The target is the bacterial UPF0102 protein H0V09_08110.

Target sequence: MTPDGLCHGARELGNDGESAAALYLESRGFRIAARNLRIGRTEVDLVARKRGTLVFCEVKTRRSARLGLPELAVNARKQQRLLRAAAAYLARHPPAGEVRFDVISVVEDDRGHLRVRHIEGAFRPW

Starting nanobody, numbered sequentially along the chain: DVQLQASGGGSVQAGGSLRLSCVASQNVFRIYVAGWYRQVPGSQRERVALIFGSYTQYAGSVEGRFTISRDNAKNSIYLQMNNLKPEDSAVYYCRANNGRDYWGQGTQVTVSS

The predicted pose of the binder on its target:
């Protein structure tokens, strides 16, 4: 039920989107290790871990009534930036297991409900 | 542009060891995803090992026998292959990825019974 925790009258969709993604991940057994992690000029929206798997998450938030469906692919420029940030994070935080890059799509539907879609392994640089 | 050159292949009897090397034209292995892949003719290329920051991963079939390592001063990664088996025979390729793929030329590993 946490991913369906609706935010009636939400004003800050971006903040609500990240919070919804974090709650979604926690409901799936992840622990949030970092939010809005800044490394140089790059930022990782969420870093989460579960049973030794470490996940770097990009959160994409949109209102369906304003735009078409969000682009779920991570383009090459964004991948480069995420990989640089992840490499720096891993230098200080050795993972216990696998490392993965995910996208979490948060779309506010016409009824004001936040719908969360989790794309595991949205790009695989290996 | 990044160029990768793999070497160290050869013929060895089962149970033997080999060490592969991959040298990059630039200092990329500190921050790029790097790895070793292998291919037998007629099959898809399979990942053998990867290294990324402090993270390493191995194919289940080679875990405990192969070790990937990196030497940033030499712009190199290595694959130490111990207790080699005939099924390890393949062309081995190194790869570096930063959102764009770079592949080395293959080096042949042949393991005889």
């Amino acid at each position: 039920m946490t991913p369906d925790g609706l935010c009636h009258g939400a004003r800050e969709l971006g903040n609500d989107g990240e919070s919804a993604a974090a709650l979604y991940l926690e409901s799936r057994g992840f622990r949030i290790a970092a939010r809005n992690l800044r490394i140089g000029r790059t930022e990782v929206d969420l870093v989460a871990r579960k049973r030794g798997t470490l996940v770097f998450c990009e959160v994409k938030t949109r209102r369906s009534a304003r735009l078409g469906l969000p682009e779920l692919a991570v383009n090459a420029r964004k991948q480069q930036r995420l990989l640089r940030a992840a490499a720096a994070y891993l230098a200080r935080h050795p993972p216990a297991g696998e490392v993965r890059f995910d996208v979490i799509s948060v779309v506010e539907d016409d009824r004001g409900h936040l719908r969360v879609r989790h794309i595991e392994g949205a790009f695989r640089p290996w | 542009d990044v160029q990768l050159q793999a070497s160290g292949g050869g013929s060895v009897q089962a149970g033997g060891s080999l060490r592969l090397s991959c040298v990059a034209s630039q200092n990329v292995f500190r921050i790029y995803v790097a790895g070793w892949y292998r291919q037998v003719p007629g099959s898809q290329r399979e990942r053998v090992a990867l290294i990324f920051g402090s993270y390493t991963q191995y194919a289940g079939s080679v875990e405990g026998r192969f070790t990937i390592s990196r030497d940033n001063a030499k712009n190199s990664i290595y694959l130490q292959m111990n207790n080699l088996k005939p099924e390890d025979s393949a062309v081995y390729y190194c790869r570096a990825n930063n959102g764009r793929d770079y592949w080395g030329q293959g080096t042949q590993v042949t393991v005889s019974s």

All structures and effects described here were computed, not measured, with each effect coming from a comparison of predicted interfaces.

The first mutant was Leu50Lys/Asn98Met. In the nanobody, Leu50 of CDR2 lay against the target's C-terminal Trp126, and Asn98 of CDR3 against its helical Gln80. The pair caused a large predicted loss, so the starting design remained the parent sequence. No reliable binding mode emerged, though burying a charge beside the tryptophan could have been costly.

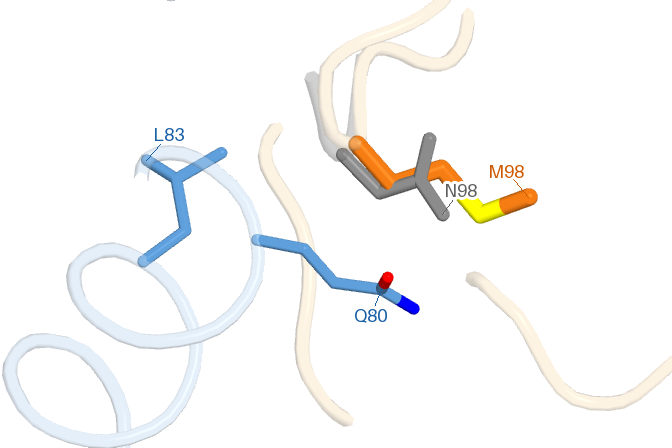
Asn98Met near target Gln80 and Leu83, with the old side chain gray, the new one orange and target residues blue. These views use one predicted model apiece and draw its polar contacts as dashes; the text follows the consensus of the predictions, so the two can differ.

Ser54Gly/Gly99Asn altered a CDR2 serine that hydrogen-bonded to the target's Leu90 backbone and touched Pro94, along with a CDR3 glycine that skimmed the target helix from Ala76 to Leu83. It underperformed in silico and was dropped. Its placement was uncertain, leaving the cause open.

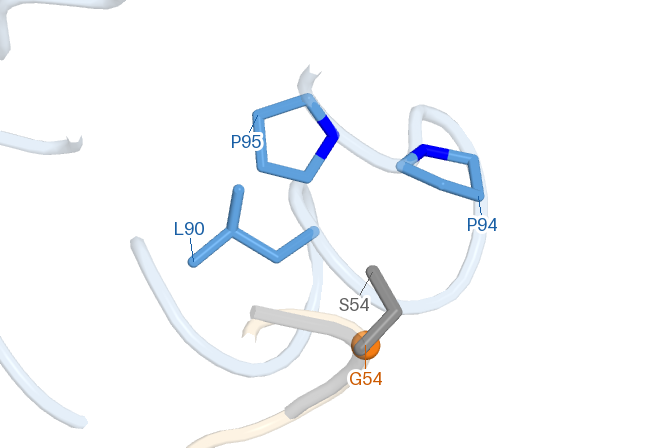
Ser54Gly beside target Leu90, Pro94 and Pro95.

In Tyr55Arg/Asn97Phe, the CDR2 tyrosine had spanned target Pro95, Glu98, Val99 and Trp126, while the CDR3 asparagine had met Pro125. Predicted affinity was far lower, and the parent sequence stood. The model could not dock this mutant convincingly; perhaps arginine replaced the broad aromatic surface poorly.

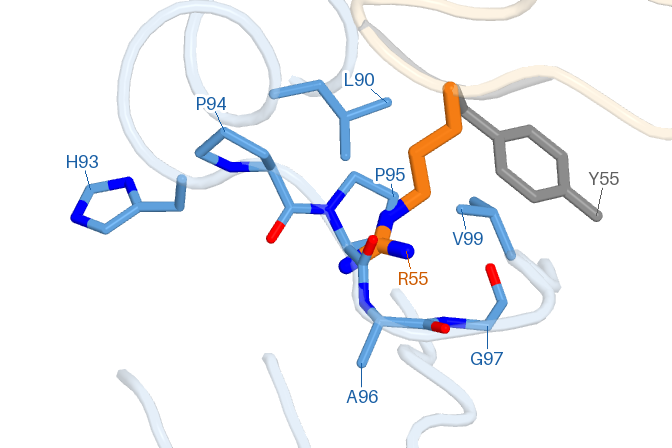
Tyr55Arg laid onto the earlier pose, near target Leu90, Pro95 and Val99.

Ile31Asp/Leu50Asn replaced a CDR1 contact with target Ala87 and the leucine beside target Trp126. It gave a predicted gain and became the parent sequence. Asp31 formed a salt bridge with target Arg84, and Asn50 stayed against Trp126. The binder's Gln57 also reached that tryptophan, and its Arg95 hydrogen-bonded to the target's Pro125 backbone. The new polar bonds probably helped, but neither change was tested alone.

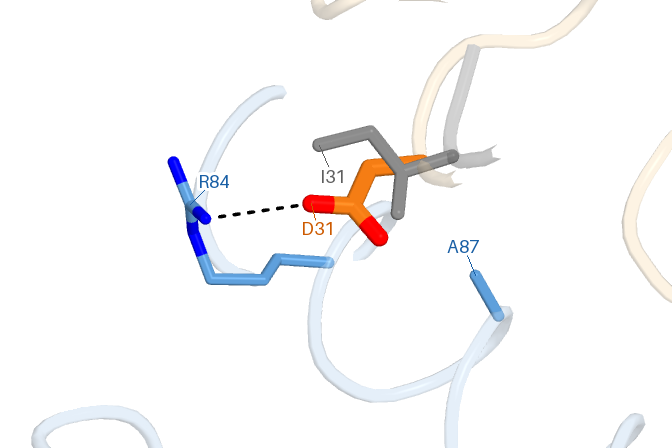
Ile31Asp with target Arg84 and Ala87.

Next came Ser54Tyr/Arg100Lys, affecting the serine bonded to target Leu90 and a CDR3 arginine that only brushed target Ala76. The combination was predicted to be harmful and was not kept. Tyr54 rested on target Ala91 without the backbone hydrogen bond, while Lys100 remained peripheral. Losing that bond was the likelier cost.

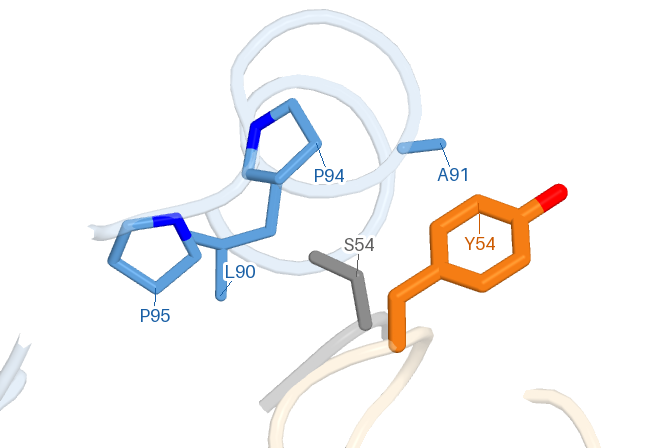
Ser54Tyr among target Leu90, Ala91, Pro94 and Pro95.

Asp31Thr/Phe52Leu changed the partner of target Arg84 and a CDR2 ring that touched target Leu83, Ala86, Ala87, Leu90 and Trp126. This mutant outperformed the parent sequence in silico and replaced it. Thr31 lay against Arg84, so the salt bridge was dispensable, and Leu52 retained Ala87, Leu90 and Trp126. The binder's Val33 gained a contact with target Leu83, and its Tyr55 one with Leu90. The smaller leucine may have let its neighbors settle closer.

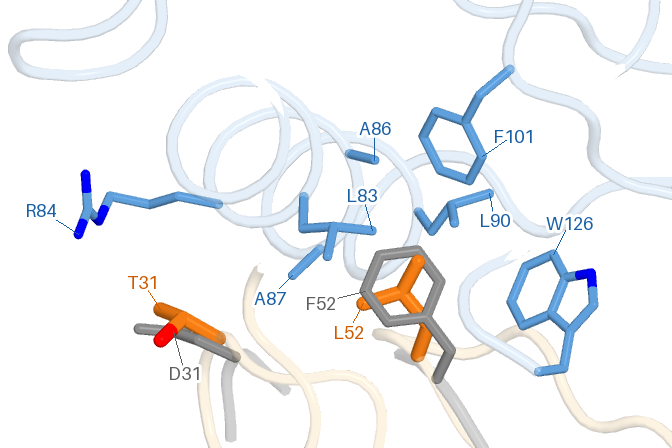
Phe52Leu and Asp31Thr with target Leu83, Arg84, Ala87, Leu90 and Trp126.

Leu52Phe/Gly53Pro involved that leucine and the adjacent glycine, which grazed target Ala87, Leu90 and Ala91. It was predicted to destabilize the complex severely and was discarded. No dependable arrangement was found. Since phenylalanine had been accommodated before, proline distorting CDR2 was the stronger suspect.

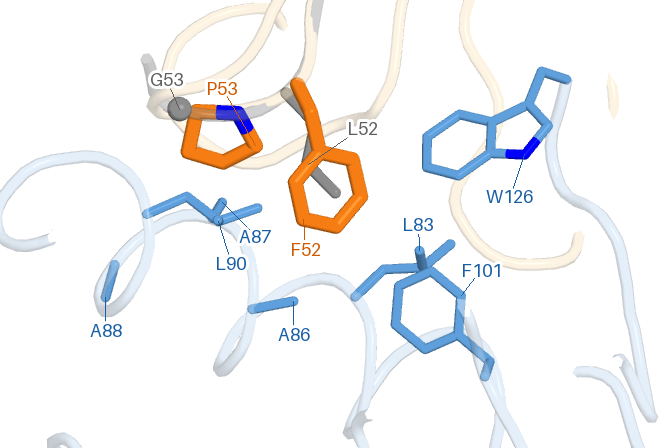
Leu52Phe and Gly53Pro laid onto the earlier pose, near target Ala87, Leu90 and Trp126.

Arg95Phe/Asn98Leu changed the CDR3 residues that hydrogen-bonded to the backbones of target Pro125 and Gln80, respectively. A large predicted loss ruled it out. Both bonds disappeared, and the new side chains hardly reached those residues. Binder Tyr32 picked up target Gln80 and Arg84, and binder Gln57 bonded to Trp126, but these apparently could not compensate for the loosened CDR3.

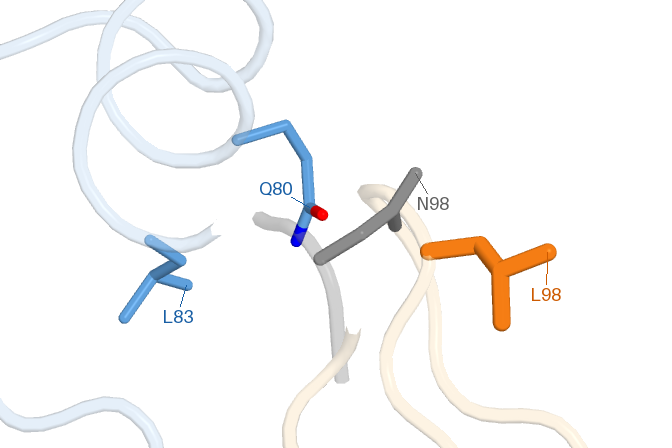
Asn98Leu near target Gln80 and Leu83.

With Thr31Tyr/Leu52Phe/Ser54Ile, the residues replaced were the threonine on target Arg84, the leucine between the target helix and Trp126, and the serine bonded to target Leu90. The mutant underperformed badly in silico and was set aside. Phe52 regained target Leu83 and Ala86, but Tyr31 made only glancing contacts, and Ile54 touched Pro94 without the hydrogen bond. Binder Tyr55 also lost Leu90. The added bulk may have held the loops off the helix.

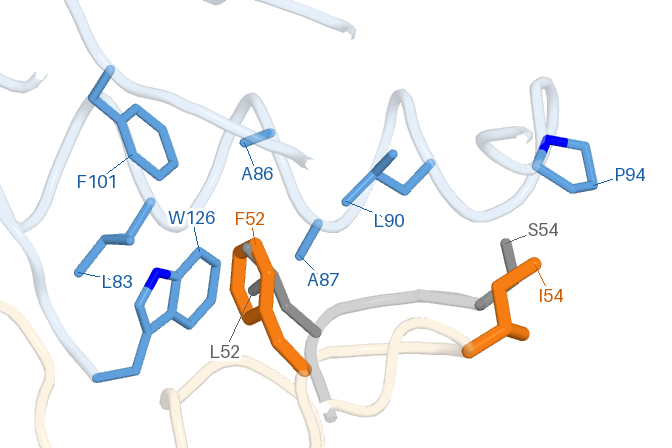
Leu52Phe and Ser54Ile with target Leu83, Ala87, Leu90, Pro94 and Trp126.

Leu52Tyr/Gln57Leu altered two CDR2 residues touching target Trp126, the first of which also met Ala87 and Leu90. Predicted affinity fell sharply, and neither change was retained. The complex could not be modelled with confidence, though a tyrosine hydroxyl would plausibly suit this nonpolar patch poorly.

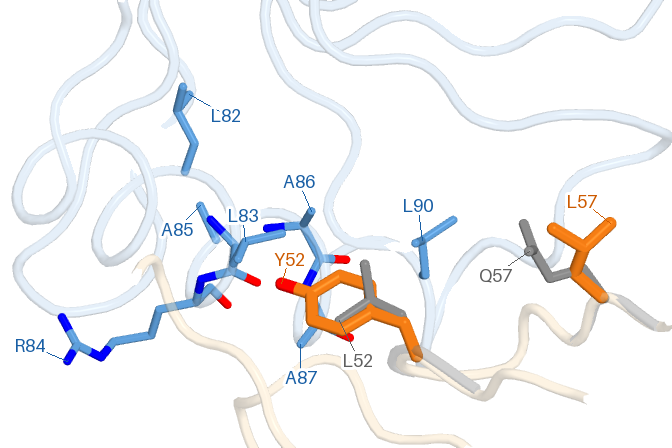
Leu52Tyr and Gln57Leu laid onto the earlier pose, with target Leu83, Ala86, Ala87 and Leu90.

Thr31Gly/Gln57Asn/Gly99Asp changed the binder's contacts with target Arg84 and Trp126, plus the glycine skimming the helix. The result was a predicted loss, leaving the parent sequence in place. Asn57 still met Trp126, but Gly31 and Asp99 scarcely engaged the target. Binder Tyr55 lost target Pro95, binder Asn98 lost its backbone bond to Gln80, and binder Arg47 came close to the like-charged target Arg124. A shift of the whole nanobody may have been responsible.

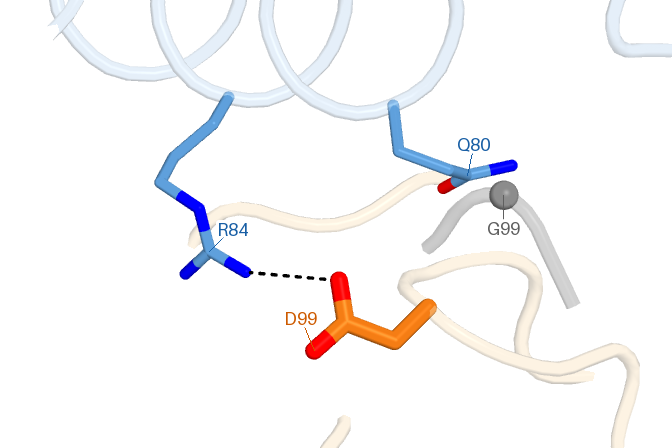
Gly99Asp near target Gln80 and Arg84, with the old binder laid onto the new pose.

In Leu52Ile/Gly99Leu, the leucine had touched target Ala87, Leu90 and Trp126, and the glycine had lightly met Ala76, Gln79 and Leu83. The pair was predicted to be very harmful and was rejected. No trustworthy pose resulted. Isoleucine's branching close to the backbone or crowding at position 99 could each have contributed.

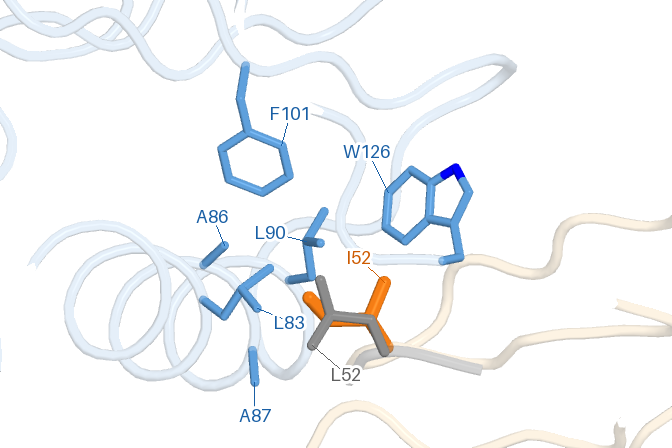
Leu52Ile near target Leu83, Ala87, Leu90 and Trp126.

Gly53Thr/Ser54Ala concerned the CDR2 residues facing the end of the target helix, the glycine grazing Ala87, Leu90 and Ala91 and the serine bonding to Leu90. It was predicted to destabilize the complex greatly and went no further. Thr53 pressed against Ala87, Ala54 made no lasting contact, and binder Tyr55 lost Leu90. A side chain at 53 may have wedged the loop away.

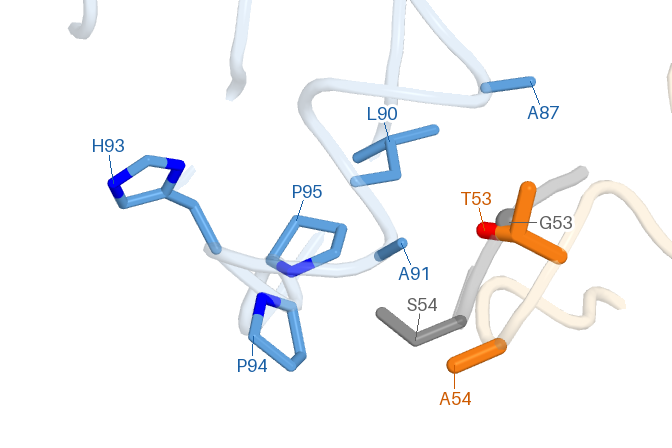
Gly53Thr and Ser54Ala near target Ala87, Leu90 and Ala91.

Val28Ile/Ser54Gly/Gln57Asn combined changes to a CDR1 valine with no steady target contact, the serine bonded to target Leu90, and the glutamine on target Trp126. Predicted affinity was higher, and this became the parent sequence. Gly54 bonded to Leu90 backbone to backbone, Ile28 stayed clear of the target, and Asn57 only brushed Glu98 and Trp126. Glycine may have allowed a closer approach to the helix. Both Ser54Gly and Gln57Asn had earlier appeared in unfavorable mutants that also changed Gly99, which cast suspicion on substitutions there.

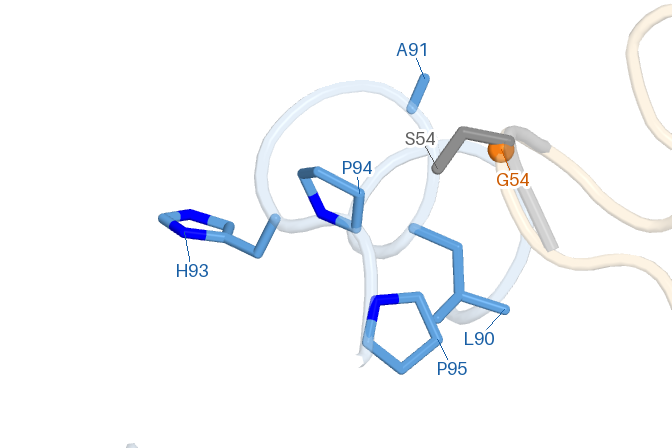
Ser54Gly with target Leu90, Ala91 and Pro94.

Tyr55Ile/Gly99Ile replaced the glycine skimming the helix and a tyrosine that now touched target Leu90, Pro95, Val99 and Trp126 and hydrogen-bonded to Glu98. The predicted loss was large, so the parent sequence was kept. The binding mode was unresolved, but isoleucine could supply neither the ring nor its hydroxyl, and may have crowded position 99.

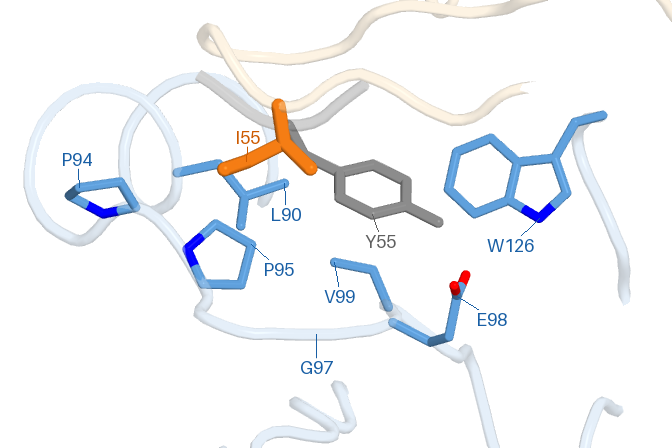
Tyr55Ile laid onto the earlier pose, near target Leu90, Pro95, Glu98, Val99 and Trp126.

Leu52Lys/Asn98Asp placed charges where leucine had met target Ala87, Leu90 and Trp126 and where asparagine now only grazed the helix around Gln80. It underperformed heavily in silico and was abandoned. No credible complex was obtained; burying lysine in a nonpolar patch was one plausible cause.

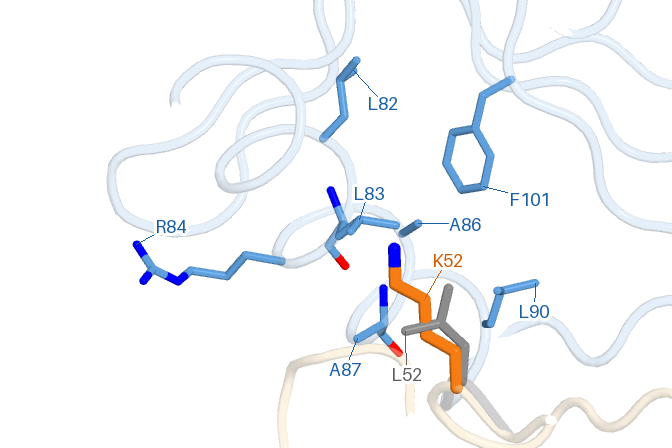
Leu52Lys laid onto the earlier pose, near target Leu83, Ala87, Leu90 and Phe101.

The best design carried Val28Ile/Ile31Thr/Leu50Asn/Phe52Leu/Ser54Gly/Gln57Asn. It far outperformed the starting nanobody in silico, and its interface was predicted with confidence.

Final sequence: DVQLQASGGGSVQAGGSLRLSCVASQNIFRTYVAGWYRQVPGSQRERVANILGGYTNYAGSVEGRFTISRDNAKNSIYLQMNNLKPEDSAVYYCRANNGRDYWGQGTQVTVSS

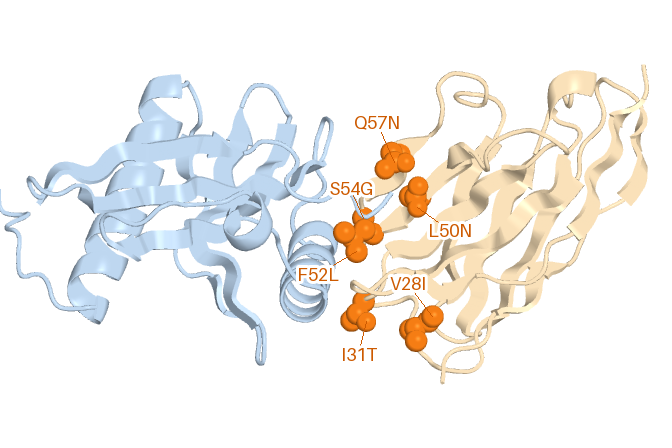
The final complex, with the target pale blue, the binder pale orange and side chains that differ from the start as orange spheres.

The predictions favored a binder that surrounded the target's Trp126 and fitted closely against its helix from Leu83 to Leu90. Binder Val33, Arg47, Asn50, Leu52 and Tyr55 enclosed the tryptophan, while Tyr37 and Arg95 hydrogen-bonded to the backbones of target Trp126 and Pro125. Leucine was the preferred nonpolar side chain at binder position 52, and tyrosine at 55 offered both a broad ring and a bond to target Glu98. Position 54 favored glycine or serine, which kept the bond to the Leu90 backbone, and small polar residues suited 31 and 50.

The predictions disfavored replacing the binder's Gly53 or Gly99, adding bulk at 54, putting lysine at 50 or 52, and giving up Tyr55, Arg95 or Asn98. Every mutant combined several changes, so these preferences for individual positions remain inferences.